Side-chain swaps in a minibinder against an Azospira metal-binding protein

The target is a metal-binding protein from Azospira, or possibly one domain of it, with this sequence: MLNRRLLLCLALLAPALPLHAQEGGAPVIEIFHESACRPCGEWEAQLRANGFTVRRNEVVSVASTRRWLAVPENFASFVTARTGGYIIEGPVPPALIRQLLKEKPVALGLARAGTPAPAGQTELMFWGGRSAPFPAAP

Its site combines a helical stretch at Arg67, Trp68 and Leu69, strand residues such as Tyr86, Phe126 and Arg130, and loops bearing Ala70, Gly85, Lys104, Val106 and Trp127.

The minibinder has 70 residues, meets the target with two helices, and starts as: SEAVREALRYQQRRARSLIAEGNLEEAREAFEVFKEMLRENLRAAGASEEDVELAERYFEEIERLLRENQ

All structures and binding changes here are computed predictions, not measurements. Every swap is in the binder, and each design is built on and compared with the baseline, meaning the best design so far.

Is it harmful or helpful to combine Ala7→Tyr and Glu40→Leu, where Ala7 in the first helix rests on target Trp127 and Glu40 in the second lies against target Gly85? Very harmful, the prediction suggests. No reliable binding pose emerges. Tyrosine may be too bulky beside the tryptophan, though either swap could be responsible.

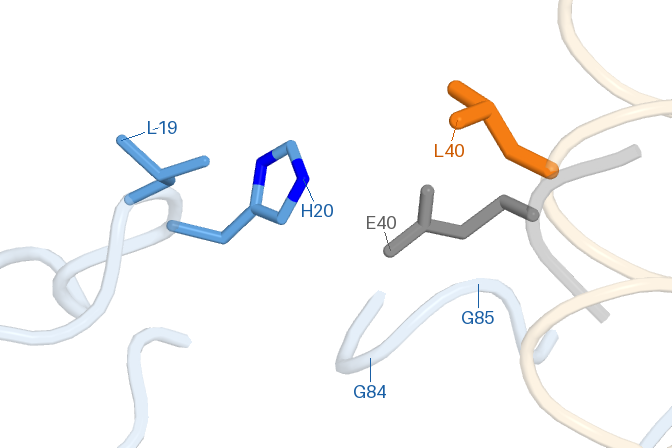
Glu40→Leu is shown with the old side chain in gray, the new in orange, and target Leu19, His20, Gly84 and Gly85 in blue. The close-ups each come from a single predicted structure, whose polar contacts are dashed; only those that persist from model to model count as bonds in the text.

Does binding drop when Ala7→Glu alone replaces that alanine against target Trp127? Yes, predicted binding drops steeply, and the binder cannot be placed with confidence. The spot probably has little room for a larger side chain, and a charge would be costly to bury.

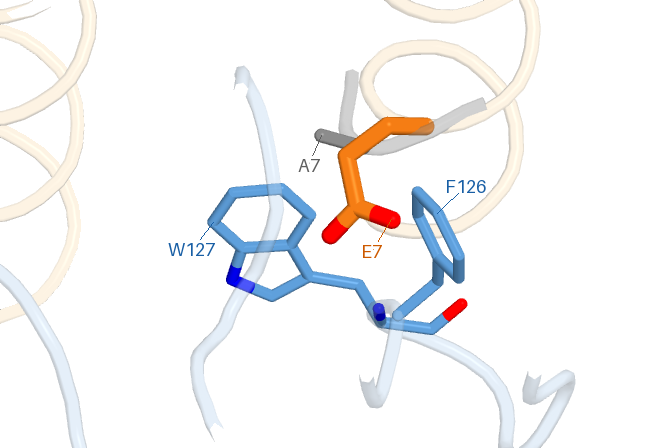
The Ala7→Glu variant is laid onto the earlier pose, with target Phe126 and Trp127.

Phe34, in the binder's second helix, also leans on target Trp127, so does Phe34→Leu enhance affinity, reduce it or leave it alone? It greatly reduces predicted affinity, leaving no trustworthy pose. Leucine is also hydrophobic, which suggests that the ring's size or flat shape matters here.

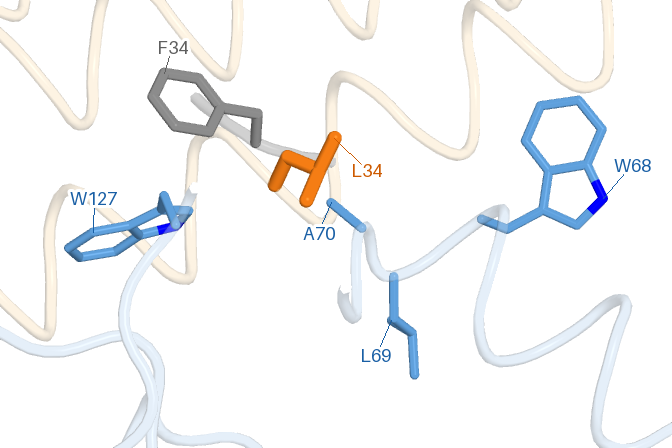
Phe34→Leu appears with target Trp68, Leu69, Ala70 and Trp127.

How does the binder compare with the baseline after Ala3→Ile, at a first-helix position touching target Val106 and Phe126? It is predicted to bind far better and becomes the baseline. Isoleucine meets the same partners, and its larger, branched side chain probably covers their nonpolar surface more fully.

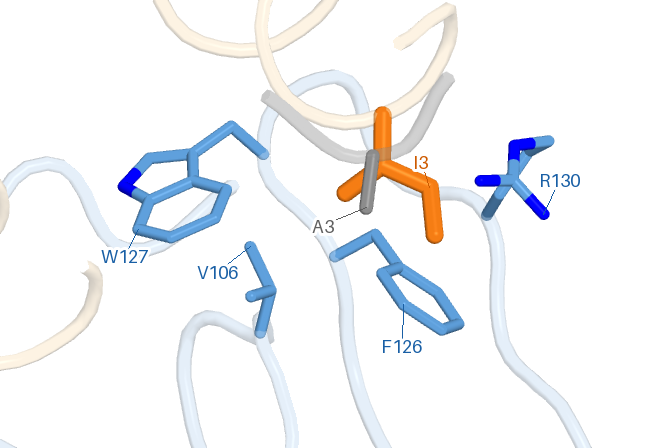
Ala3→Ile appears with target Val106, Phe126, Trp127 and Arg130.

In the binder's second helix, Val33 grazes target Trp68 and Leu69, and Ala44 touches target Lys104. Is it true that Val33→Ile with Ala44→Asp would favor binding? No, the pair is predicted to disfavor it strongly and is dropped. Ile33 presses more closely on Trp68 and Leu69, while Asp44 stays against Lys104. These contacts do not explain the loss.

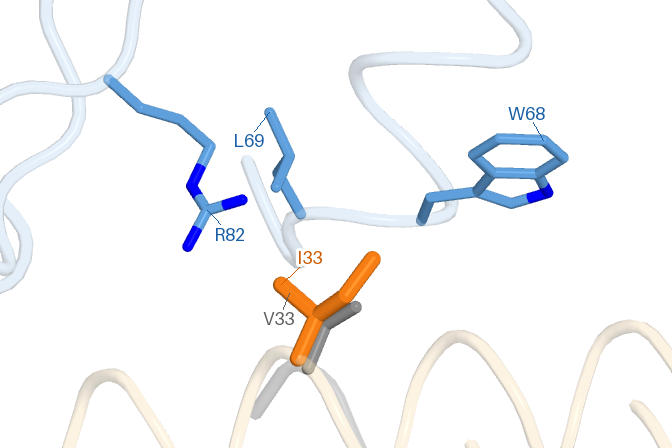
Val33→Ile is drawn with target Trp68, Leu69 and Arg82.

Binder Glu6 forms a salt bridge with target Arg130, while binder Asn41 touches target Tyr86 and hydrogen-bonds to the backbone of target Ala107. Does a design with Glu6→Ile and Asn41→Ile bind more tightly or more loosely? Much more loosely, by prediction, so the baseline stands. Its pose is uncertain. Isoleucine can make neither polar interaction, but this design cannot separate the effects of the swaps.

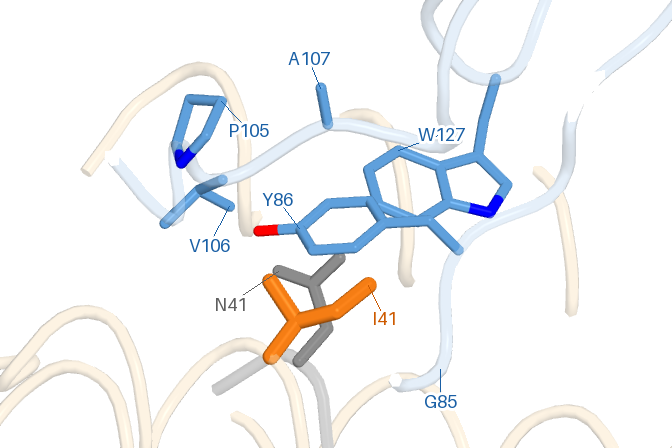
Asn41→Ile is drawn with target Gly85, Tyr86, Pro105, Val106, Ala107 and Trp127.

Do Ala30→Ser and Leu38→Phe harm or help, in the second helix where Ala30 brushes target Trp68 and Leu38 sits on target Trp127? They are predicted to help, and both join the baseline. Ser30 settles against Trp68, and Phe38 keeps the Trp127 contact. Elsewhere, binder Met37 reaches target Tyr86, and binder Tyr10 leaves target Ala70. Aromatic packing or the closer fit at Trp68 may contribute, though neither swap is tested alone.

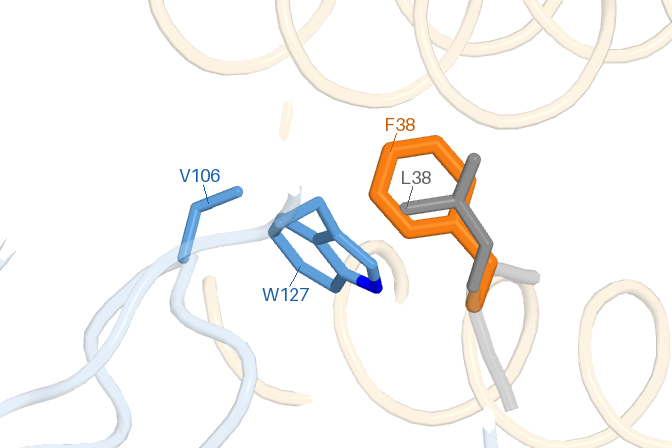
Leu38→Phe is shown with target Val106 and Trp127.

Does binding drop with Val33→Ala, which trims a side chain only skimming target Trp68 and Leu69? No, predicted binding climbs, and the swap is kept. Ala33 nestles against Trp68, and binder Ser30 gains a hydrogen bond to that tryptophan's backbone. A smaller residue probably lets the helix approach more closely, which would also fit the poor result of the design containing Ile33.

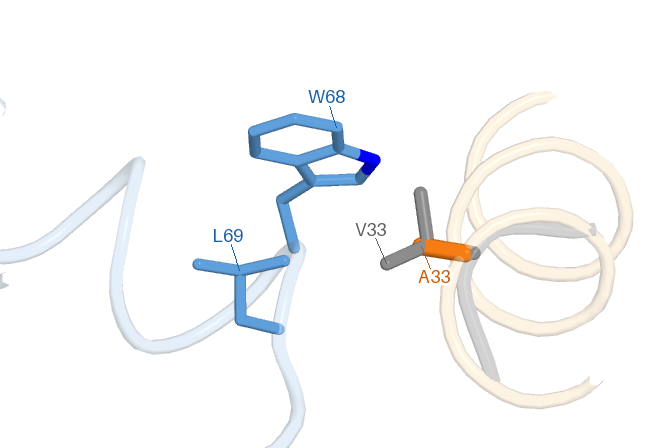
Val33→Ala is shown with target Trp68 and Leu69.

Binder Ile3 lies on target Val106 and Phe126, and binder Glu29 just reaches target Trp68. Is Ile3→Phe with Glu29→Ile affinity-enhancing, affinity-reducing or neutral? It is computed to be strongly affinity-reducing, and neither swap is kept. No dependable pose remains. The ring may overfill its spot, or isoleucine may suit position 29 poorly.

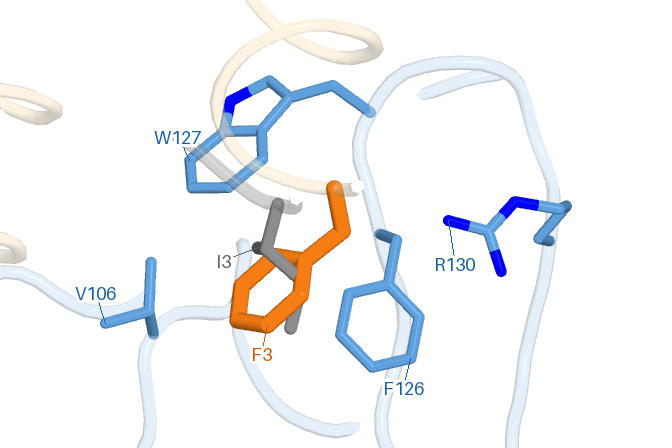
Ile3→Phe appears with target Val106, Phe126, Trp127 and Arg130.

Binder Met37 contacts target Arg82, Gly85 and Ile87, while binder Ala45 lightly touches target Lys104 and Val106. How does the design compare following Met37→Leu and Ala45→Glu? It is predicted to bind far worse than the baseline and is set aside. The binder adopts a different pose, with Leu37 on target Ala70 and Glu45 against target Trp68, salt-bridged to target Arg67. Losing methionine's flexible reach or adding a charge near Val106 may unsettle the original fit.

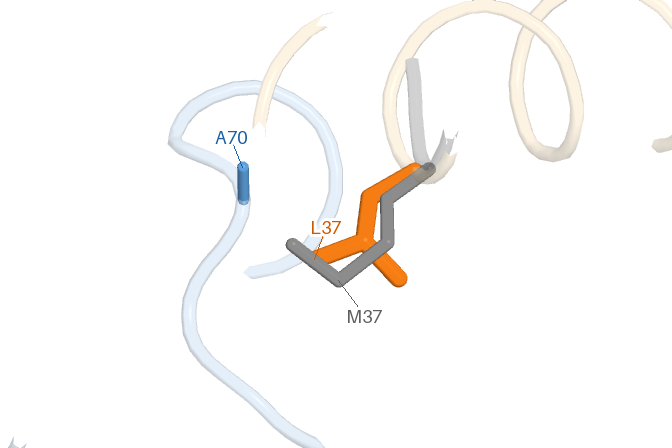
Met37→Leu is shown with target Ala70, the old binder laid onto the new pose.

Binder Arg14 touches target Ala70 and hydrogen-bonds to the backbone of target Arg67, and binder Asn41 still engages target Tyr86 and Ala107. Is it true that Arg14→His with Asn41→Ile would favor binding? True, as modelled, and both enter the baseline. His14 preserves the arginine's contacts and also lies against Arg67. Ile41 gives up the hydrogen bond and fits among target Gly85, Tyr86, Val106 and Trp127. Binder Tyr10 returns to Ala70, hydrogen-bonding to its backbone. Broader nonpolar packing may help, though the gain belongs to the pair. Since Ile41 is accepted here, its earlier failure more likely traces to Glu6→Ile, although the surrounding sequence has also changed.

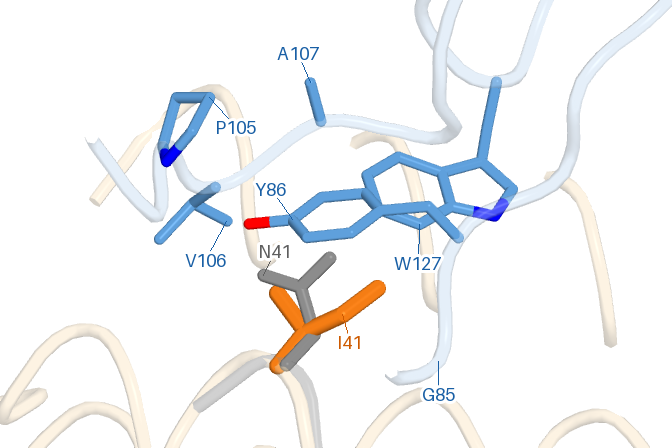
Asn41→Ile appears with target Gly85, Tyr86, Pro105, Val106, Ala107 and Trp127.

Is Ala44→Trp harmful or helpful, where the alanine rests against target Lys104? Harmful, according to the prediction, so alanine stays. Tryptophan touches target Gly84 and Tyr86 as well as Lys104. Its bulk may strain the fit more than the added contact repays.

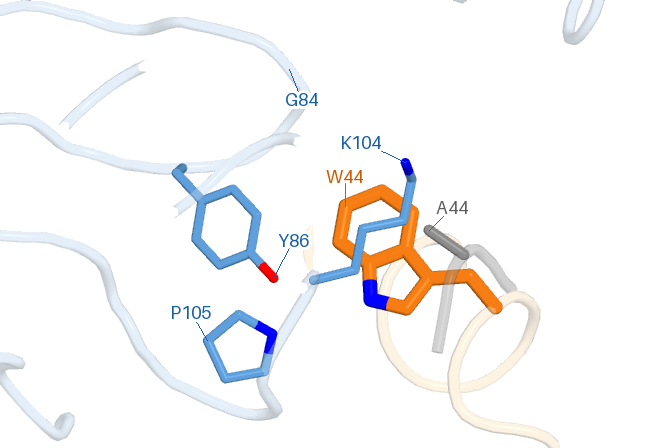
Ala44→Trp is drawn with target Gly84, Tyr86, Lys104 and Pro105.

Does binding drop with Ala44→Lys, at that same contact with target Lys104? No, predicted binding holds steady, and the baseline is unchanged. The new lysine still touches Lys104, and its flexibility may keep the like charges apart.

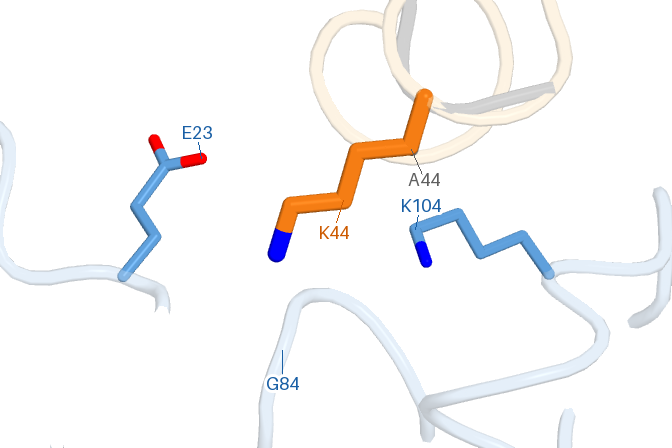
Ala44→Lys is drawn with target Glu23, Gly84 and Lys104.

Does Ile3→Leu raise affinity, lower it or do neither, given that isoleucine covers target Val106 and Phe126? It is about neutral for predicted affinity, and isoleucine stays. Leucine touches only Phe126, which appears to be enough for a hydrophobic side chain of this size.

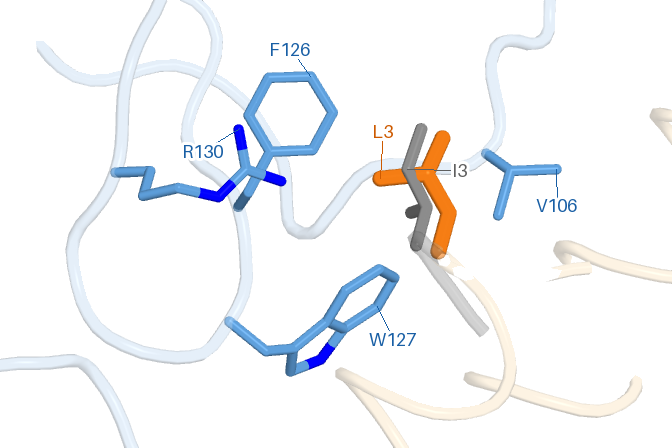
Ile3→Leu is shown with target Val106, Phe126, Trp127 and Arg130.

In the binder's first helix, Glu6 touches target Trp127 and pairs with target Arg130, while Glu21 forms a salt bridge with target Arg67. How does the binder compare after Glu6→Asp and Glu21→Asp? It is expected to bind comparably, so the baseline remains. Asp6 leaves Trp127 but keeps its salt bridge, and Asp21 has no lasting target contact. The bridge from position 21 therefore seems dispensable.

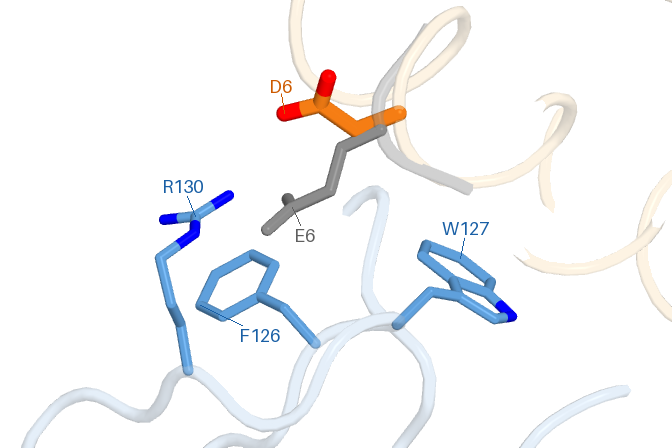
Glu6→Asp is shown with target Phe126, Trp127 and Arg130.

Is it true that Glu29→Asp would favor binding, where the glutamate's backbone hydrogen-bonds to target Trp68? False; predicted binding is essentially unaffected, and the swap is not kept. Asp29 makes the same bond, presumably because a backbone contact depends little on side-chain length.

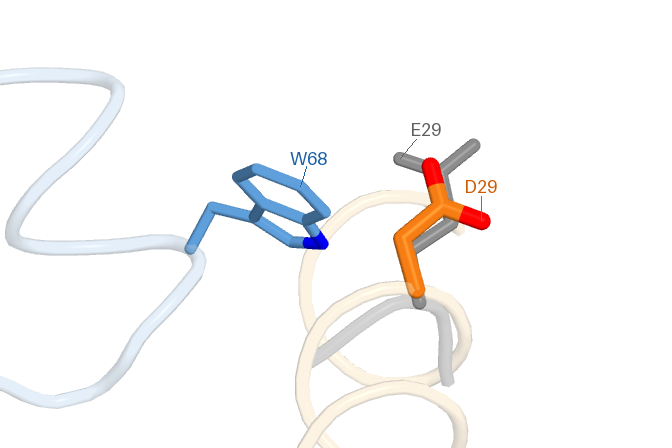
Glu29→Asp appears with target Trp68.

The best design overall carries Ala3→Ile, Arg14→His, Ala30→Ser, Val33→Ala, Leu38→Phe and Asn41→Ile. It has a confidently modelled interface and is predicted to bind far better than the start. Its sequence is: SEIVREALRYQQRHARSLIAEGNLEEARESFEAFKEMFREILRAAGASEEDVELAERYFEEIERLLRENQ

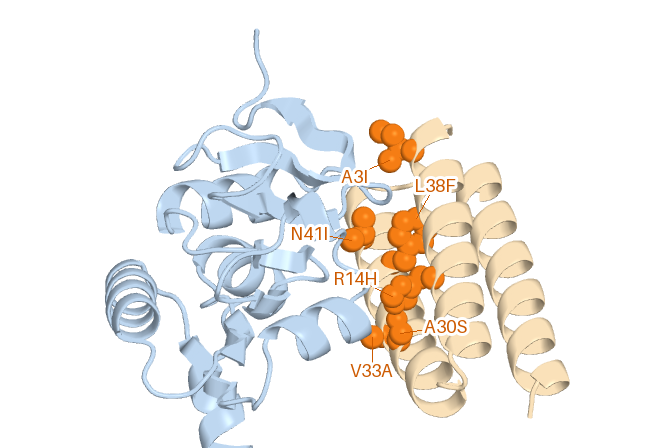
The whole final complex shows the target in pale blue, the binder in pale orange, and side chains that differ from the start as orange spheres.

What does this target want from a binder? The predictions favor a hydrophobic cluster around target Trp127, built from the binder's small Ala7, aromatic Tyr10, Phe34 and Phe38, and aliphatic Ile41. They favor isoleucine or leucine at binder position 3 against target Phe126, and small residues at 30 and 33 against target Trp68. The favored design also has an acidic residue at 6 facing target Arg130, His14 bonding to the target backbone at Arg67, and Met37 reaching target Ile87. Support for binder His14, Ser30, Phe38 and Ile41 comes only from paired swaps.

The predictions argue against glutamate at binder position 7, leucine at 34 and tryptophan at 44. Less certainly, because the swaps come in pairs, they discourage rings at 3 and 7, extra bulk at 33, acids at 44 and 45, and giving up Met37 or the negative charge at 6.